# Substitutions in a minibinder against a Methanosphaera transcriptional regulator

The target was a helix-turn-helix transcriptional regulator from an unclassified Methanosphaera.

Target sequence: MKRDDEIFENWGGPDCPIDATLELIGRKWVIAIIRDMFLGCKHFNEFKKNKRNLSNSVLSDTLKFMEEQGLIEKKVSDNNSRHNTEYYLTEKAKKLNVIIYDMLLYGLDVLNCDYDKIDDFQNRMKKGYGELLKIE

Starting binder sequence: VSEEDGEDLMGYVAEHASDYKDPQEFYAAVARFIRDNFPGKTPAQFLAEINRMEADNAPELTEDFIGDYAHMREVLRGVIALLAQ

A model of the two together, with the target as the first chain:
Amino acid sequence: MKRDDEIFENWGGPDCPIDATLELIGRKWVIAIIRDMFLGCKHFNEFKKNKRNLSNSVLSDTLKFMEEQGLIEKKVSDNNSRHNTEYYLTEKAKKLNVIIYDMLLYGLDVLNCDYDKIDDFQNRMKKGYGELLKIE
Amino acid sequence: VSEEDGEDLMGYVAEHASDYKDPQEFYAAVARFIRDNFPGKTPAQFLAEINRMEADNAPELTEDFIGDYAHMREVLRGVIALLAQ
């Protein structure tokens, strides 16, 4: 622990790994959108489902931020359909799966989240999200 | 023009507005999107529906949503003006 006192006295500045992560994912909707993309959402209007306080302008700004940060890639098809634009997770963003899973565990174990009185709710959520987030 | 149609157009407008530096190019893109995805429906019909949607939700709207409706009206008026040339 040589120099541990100096390390922790200055920790939390611009080069702190936790602060750097917060600058990336600390924006309100970023993690929720990544969660939805793990669950199969790809289209702009799909990200608004179940987020009643998410406006179109905020979603647009958030997706642009995520693209600029290398969390998502935008693919535009040549057909002029309603769904010609799709959003996909990058490898950088896929590494957030363990963080999202730990957020689930905190919500289940500490916040006692229970959506709809489903029998065995906690075990079903842990198994389902473990598979969808590809937790090994 | 249904509420679902209005929501779809609002999503398209928000998603793609920053893709264009020239507002006239964006209005042209919106006109094509309406033509191609909502046959038989006009920008004026969308403007009427947007106004109705805002009025129906007015008691609960936050500033972000009010801004969305305002931007949508600006765009639709620009589309209508473009098509009138």

All structures and effects on binding were computed, and none was measured by experiment.

## Variant 1: E7->D

Binder E7, in helix 1, formed a salt bridge with target K48. When E7->D was introduced, the predicted verdict for binding was essentially no change, and the starting sequence remained the working design.

The shorter aspartate only grazed target N45 and K48, which suggested that the salt bridge contributed little.

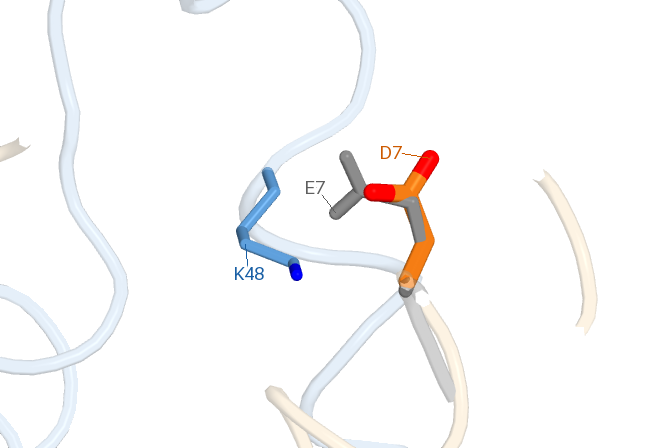
Binder E7->D beside target K48, with the old side chain in gray, the new one in orange and the target residue in blue. The close-ups each come from a single predicted structure, whose polar contacts are dashed; some don't hold up in repeat predictions, and the text doesn't count them.

## Variant 2: D68->Q

Binder D68, in helix 4, lay against target N56 and hydrogen-bonded to the backbone of N56 and S57, as well as to the S57 side chain. In the D68->Q variant, predicted recognition of the target was far poorer, so D68 stayed.

Glutamine bonded to target N56 but no longer to S57, and nearby contacts rearranged. A short, charged carboxylate probably suited this backbone site better than a longer, neutral amide.

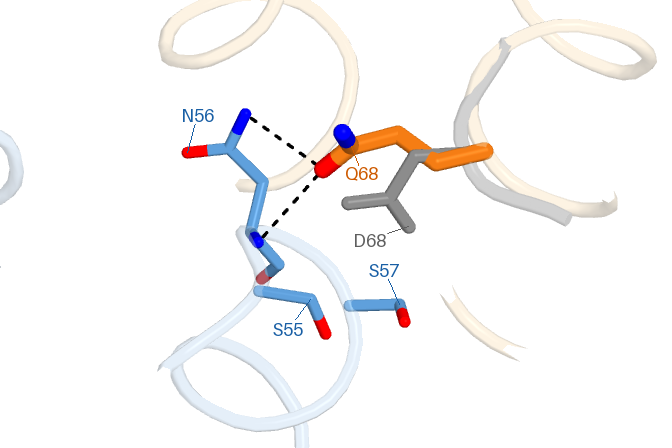
Binder D68->Q with target S55, N56 and S57.

## Variant 3: A14->F

Binder A14, in helix 1, touched target N56 and made a backbone hydrogen bond to target S60. In the model, A14->F seemed to help binding, and it entered the working design.

Phenylalanine preserved those contacts and also reached target S57. Its ring likely covered surface that a methyl group had left open.

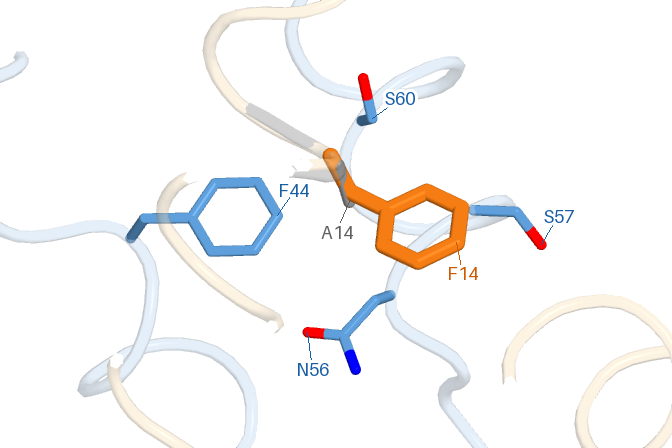
Binder A14->F with target F44, N56, S57 and S60.

## Variant 4: E7->N, N37->V and D68->T

Binder E7 now only brushed target N45. Binder N37, in helix 2, hydrogen-bonded to the backbone of target N80 and R82, while binder D68 held target N56 and S57. Computed binding after these substitutions was far worse than that of the working design, and none was kept.

Binder N7 made a backbone hydrogen bond to target N45. Valine and threonine still touched the target but lacked their predecessors' hydrogen bonds. Those losses were the likely cause, although their shares could not be separated.

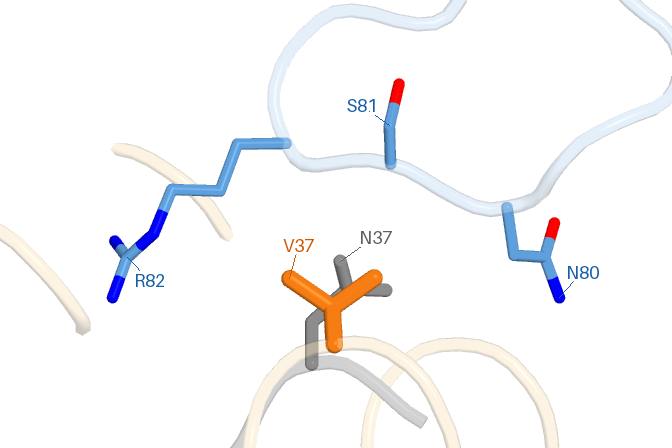
Binder N37->V with target N80, S81 and R82.

## Variant 5: F14->H, D56->E and F65->Q

Binder F14 rested on target N56 and S57, and binder F65, in helix 4, on target N53, L54 and S55. Binder D56, in helix 3, had no lasting target contact. The substitutions were expected to leave the complex about as stable, and were not adopted.

Histidine reproduced the contacts of F14, suggesting that another flat ring could serve there. Binder E56 found no partner, while Q65 touched target S55 and hydrogen-bonded to the backbone of target R52, perhaps offsetting lost packing.

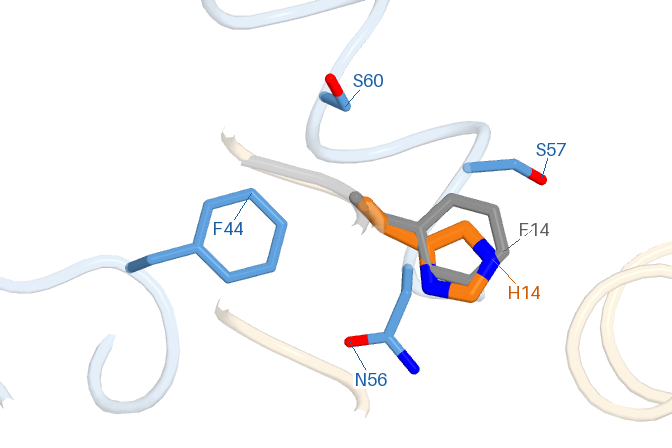
Binder F14->H with target F44, N56, S57 and S60.

## Variant 6: D8->E, E60->D and D64->N

Binder D8, in helix 1, hydrogen-bonded to target N45 and formed a salt bridge with target R82. Binder E60, in helix 3, paired with target R52, and binder D64, in helix 4, touched target V58. With all three replaced, the predicted verdict was little change, so the working design stood.

Both salt bridges and the bond to N45 disappeared, whereas binder N64 still met V58. These charge pairs appeared dispensable, as solvent-exposed ones often are.

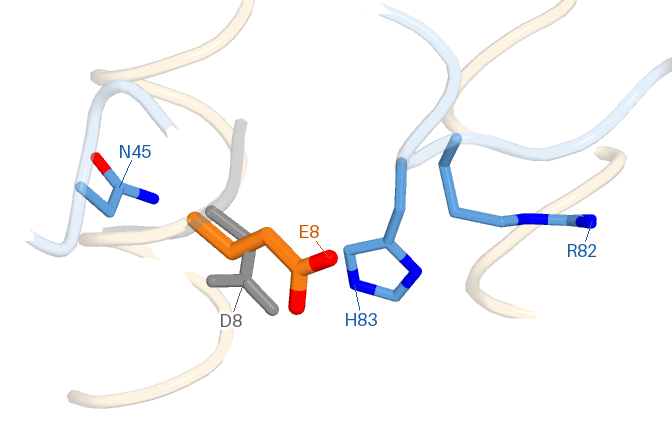
Binder D8->E with target N45, R82 and H83.

## Variant 7: G11->Y, E15->D and F65->Q

In binder helix 1, G11 scarcely reached target F44, N45 and N56, while E15 lay against target F44, T85 and Y87 and hydrogen-bonded to Y87. Binder F65 covered target N53 through S55. In this variant, modelled recognition of the target was better, and all three substitutions joined the working design.

Tyrosine settled against target F44, N45 and K48. Aspartate hydrogen-bonded to target T85 and Y87 and made a backbone bond to K74, while neighbouring binder H16 gained bonds to target N84 and T85. Glutamine again bonded to the target R52 backbone. Fuller packing and a richer polar network along helix 1 plausibly explained the gain, but no substitution could be credited alone.

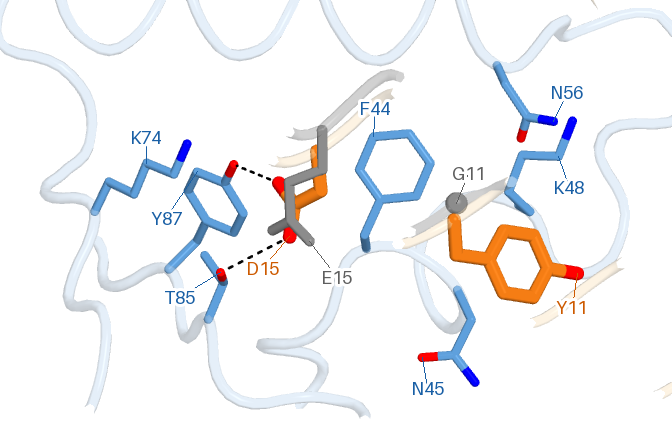
Binder E15->D and G11->Y with target F44, N45, K48, N56, K74, T85 and Y87.

## Variant 8: F14->L, F33->Y and Q65->I

Binder F14 contacted target N56 and S57, binder F33 in helix 2 met target N80 and R82, and binder Q65 bonded to the target R52 backbone. Computationally, the combination seemed to hurt binding severely, and it was discarded.

The binder could not be placed reliably, so no new contacts could explain the result. Losing the flat ring at position 14 was one possible cause.

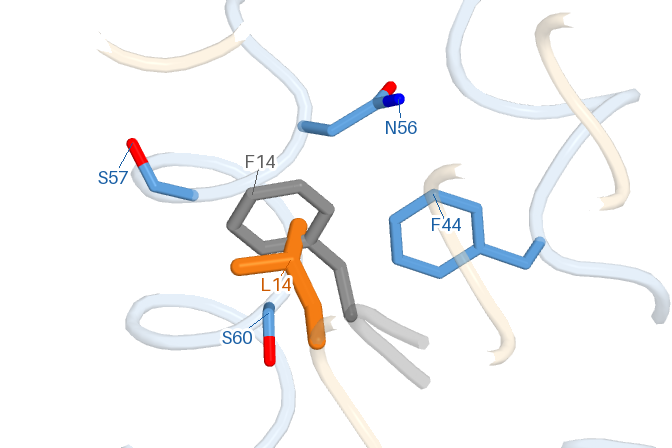
Binder F14->L with target F44, N56, S57 and S60.

## Variant 9: F14->P, N37->D and Q65->D

Besides its ring contacts, binder F14 made a backbone bond to target S60. Binder N37 gripped the target loop from N80 to R82, and binder Q65 met target R52 and S55. Predicted binding after the substitutions was much worse than that of the working design, which was retained.

No dependable arrangement of the complex emerged. Proline may have distorted helix 1, and aspartate lacks the amide with which asparagine donates hydrogen bonds, but neither effect was isolated.

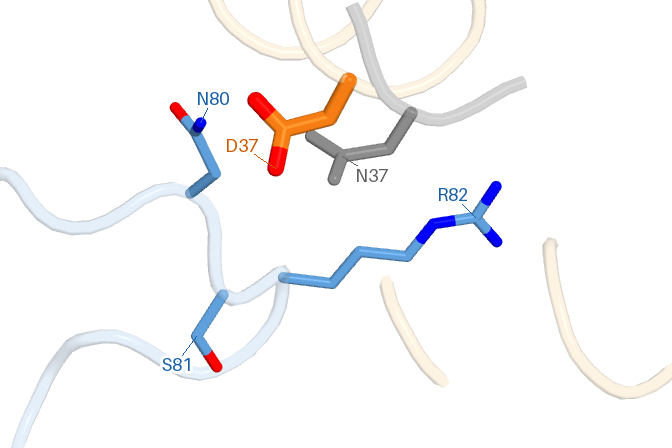
Binder N37->D with target N80, S81 and R82.

## Variant 10: M10->Q, H16->S and F33->N

In binder helix 1, M10 skimmed target N56, and H16 hydrogen-bonded to target N84 and T85. Binder F33 leaned on target N80 and R82. These substitutions were expected to leave the complex roughly unchanged in strength, and were not carried forward.

Glutamine gained a hydrogen bond to target N56, serine made no persistent contact, and asparagine only grazed target S81. Elsewhere, binder S18 bonded to target K74 and binder E60 to target R52. Gains may have balanced losses, or the lost contacts may have mattered little.

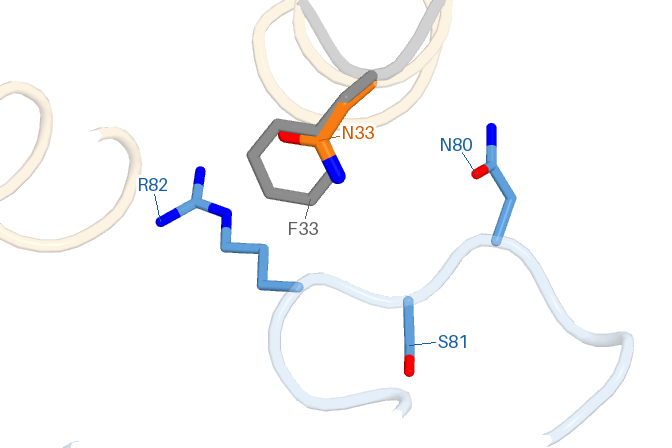
Binder F33->N with target N80, S81 and R82.

## Variant 11: Y11->G, F14->A and D15->E

Binder Y11 covered target F44, N45 and K48, binder F14 covered target N56 and S57, and binder D15 bonded to target K74, T85 and Y87. When the starting residues were restored here, the predicted verdict was impairment, so the working design stood.

Glycine gave up the tyrosine's packing, alanine no longer reached target S57, and glutamate lost the bonds to target K74 and T85. Because binder Q65 remained, the result supported the value of these helix 1 residues as a group.

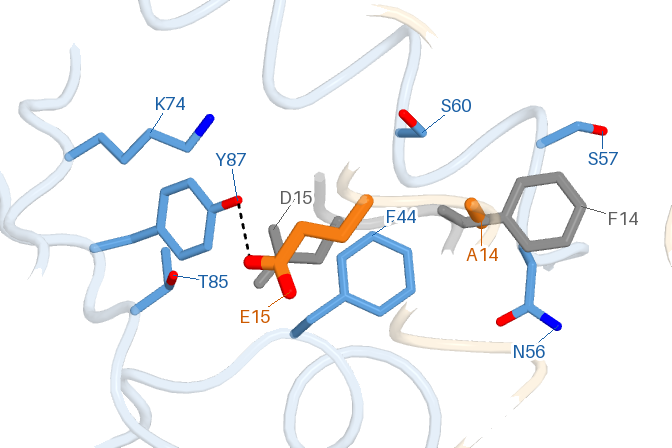
Binder D15->E and F14->A with target F44, N56, S57, S60, K74, T85 and Y87.

## Variant 12: F14->N, D15->Y and R32->L

Binder F14 sat against target N56 and S57, and binder D15 against target F44 and T85. Binder R32, in helix 2, made only glancing contact with target N80. In this variant, computed recognition was far poorer, and the substitutions were dropped.

The model gave no trustworthy placement. Removing the ring at position 14 or crowding the site at position 15 could each have contributed.

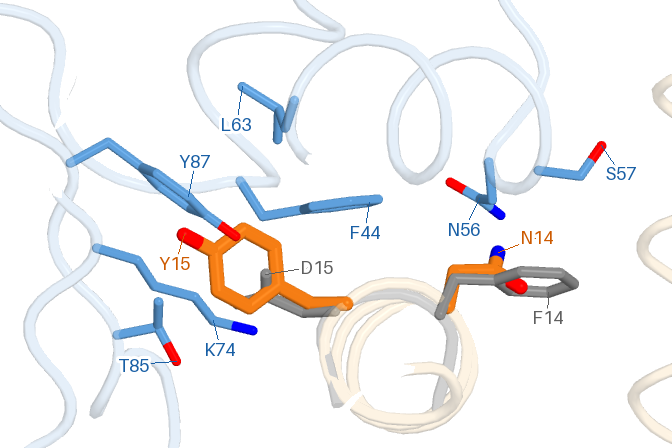
Binder D15->Y and F14->N, laid onto the earlier design's pose, with target F44, N56, S57, L63, K74, T85 and Y87.

## Variant 13: R32->A

Binder R32 lay just within reach of target N80. In the prediction, R32->A seemed neutral for binding, and arginine was retained.

Alanine brushed N80 much as arginine had, so the long, charged side chain apparently added little to the interface.

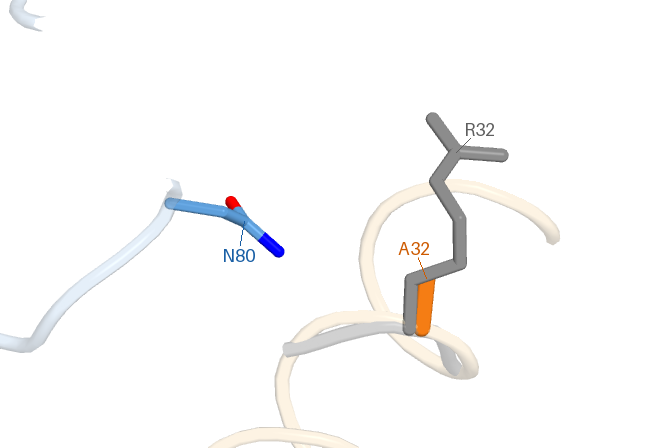
Binder R32->A with target N80.

## Variant 14: Y12->R, F14->E and D68->E

Binder Y12, in helix 1, lightly touched target N80. Binder F14 and D68 both engaged target N56 and S57, the ring by packing and the carboxylate through hydrogen bonds. Modelled binding after the substitutions was far worse than that of the working design, and none was adopted.

The bound geometry was too uncertain to interpret. Glutamate may have been too long at position 68, and a second acid at position 14 could have repelled it, although Y12->R might also have contributed.

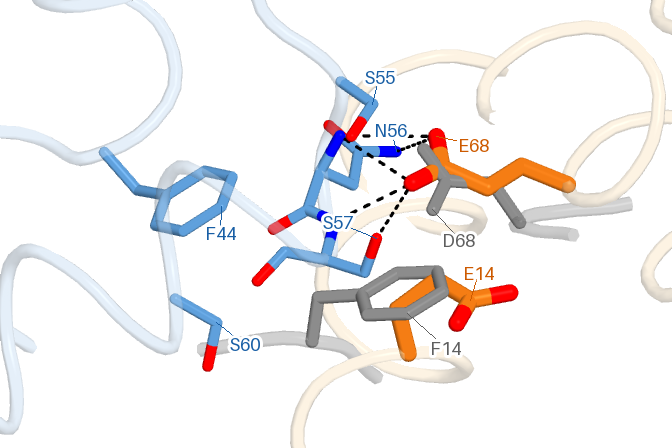
Binder D68->E and F14->E with target F44, S55, N56, S57 and S60.

## Variant 15: D15->Y

Binder D15 nestled against target F44 and T85 and hydrogen-bonded to T85 and Y87. D15->Y was expected to weaken the complex greatly, so aspartate stayed.

No reliable binding mode was found. Since both aspartate and glutamate had been accommodated, the site probably favored an acid or lacked room for a ring. This substitution alone could have accounted for the outcome of variant 12, leaving the effect of F14->N unknown.

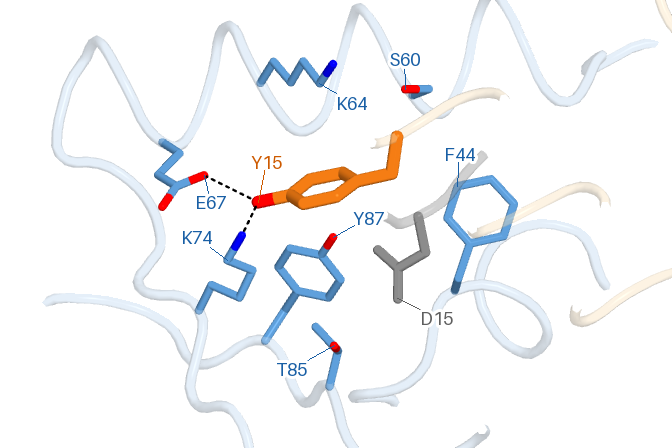
Binder D15->Y with target F44, S60, K64, E67, K74, T85 and Y87.

## Variant 16: D19->I, F38->G and Q65->E

Binder D19, in helix 1, formed a salt bridge with target K74. Binder F38, in a loop, rested on target R82, and binder Q65 bonded to the target R52 backbone. With these replaced, the computed verdict was no appreciable change, and the working design was kept.

Isoleucine met target V76, glycine lost steady contact, and glutamate only skimmed target S55. Binder N37 also lost its bond to the target R82 backbone. Binder D15 took over the salt bridge with K74, which may have compensated.

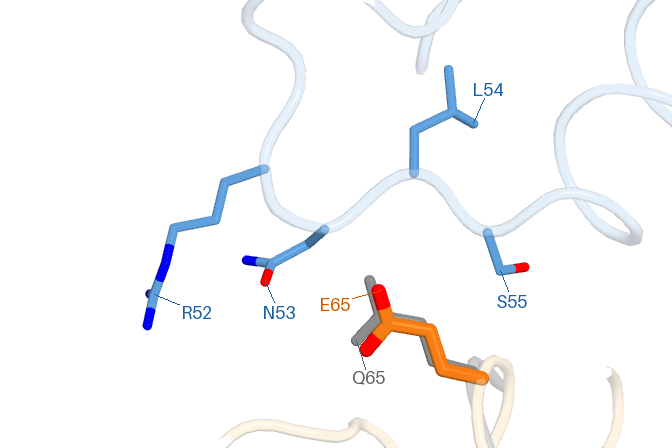
Binder Q65->E with target R52, N53, L54 and S55.

## Variant 17: D8->Q, F14->R and F33->M

Binder D8 paired with target R82, binder F14 lay over target N56 and S57, and binder F33 touched target N80 and R82. In this variant, predicted recognition was much poorer, and it was set aside.

The binder's position could not be established. Other substitutions at positions 8 and 33 had been tolerated, so suspicion fell, without proof, on the flexible, charged arginine at position 14.

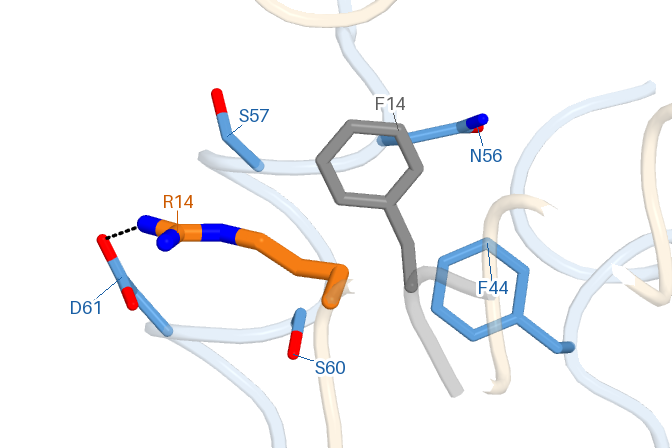
Binder F14->R with target F44, N56, S57, S60 and D61.

## Variant 18: R32->L

Binder R32 made only marginal contact with target N80. In the model, R32->L seemed to make little difference to binding, and it was not adopted.

Leucine likewise grazed N80, and a salt bridge appeared between binder E60 and target R52 without evident benefit. R32->L was therefore unlikely to have driven the outcome of variant 12.

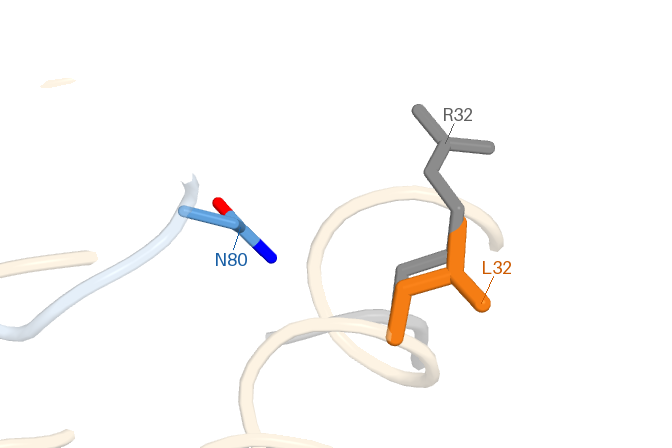
Binder R32->L with target N80.

## The final design and what the predictions favored

The best design overall carried G11->Y, A14->F, E15->D and F65->Q. It was predicted to bind better than the starting binder, and its interface was modelled with confidence.

Final binder sequence: VSEEDGEDLMYYVFDHASDYKDPQEFYAAVARFIRDNFPGKTPAQFLAEINRMEADNAPELTEDQIGDYAHMREVLRGVIALLAQ

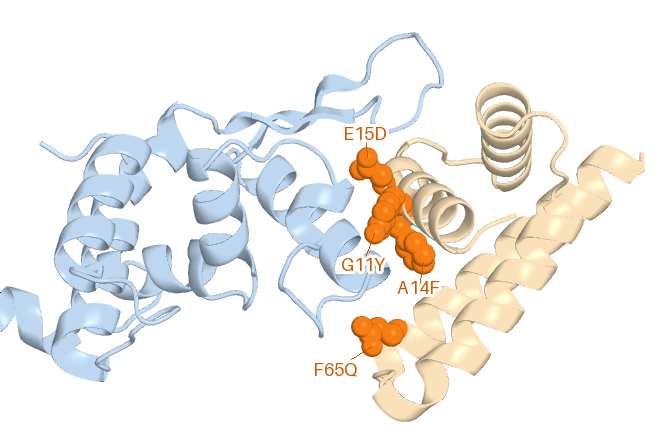
The whole final complex, with the target in pale blue, the binder in pale orange and the side chains that differ from the start as orange spheres.

Along binder helix 1, the predictions favored a flat ring at position 14 against target N56 and S57. Phenylalanine helped on its own, and histidine appeared tolerable. Variants with leucine, proline, asparagine, glutamate or arginine there fared much worse, though always alongside other substitutions. Tyrosine at position 11, over target F44, N45 and K48, and aspartate at position 15, bonded to target T85 and Y87, were favored as part of a group.

Beyond that helix, the predictions favored aspartate at binder position 68, against the backbone of target N56 and S57. Less directly, they supported asparagine at binder position 37, against the target loop from N80 to R82. Binder position 65 accepted several side chains, position 32 seemed indifferent, and the salt bridges from positions 7, 8, 19 and 60 appeared expendable. The clearest things to avoid were tyrosine at position 15 and the replacement of D68.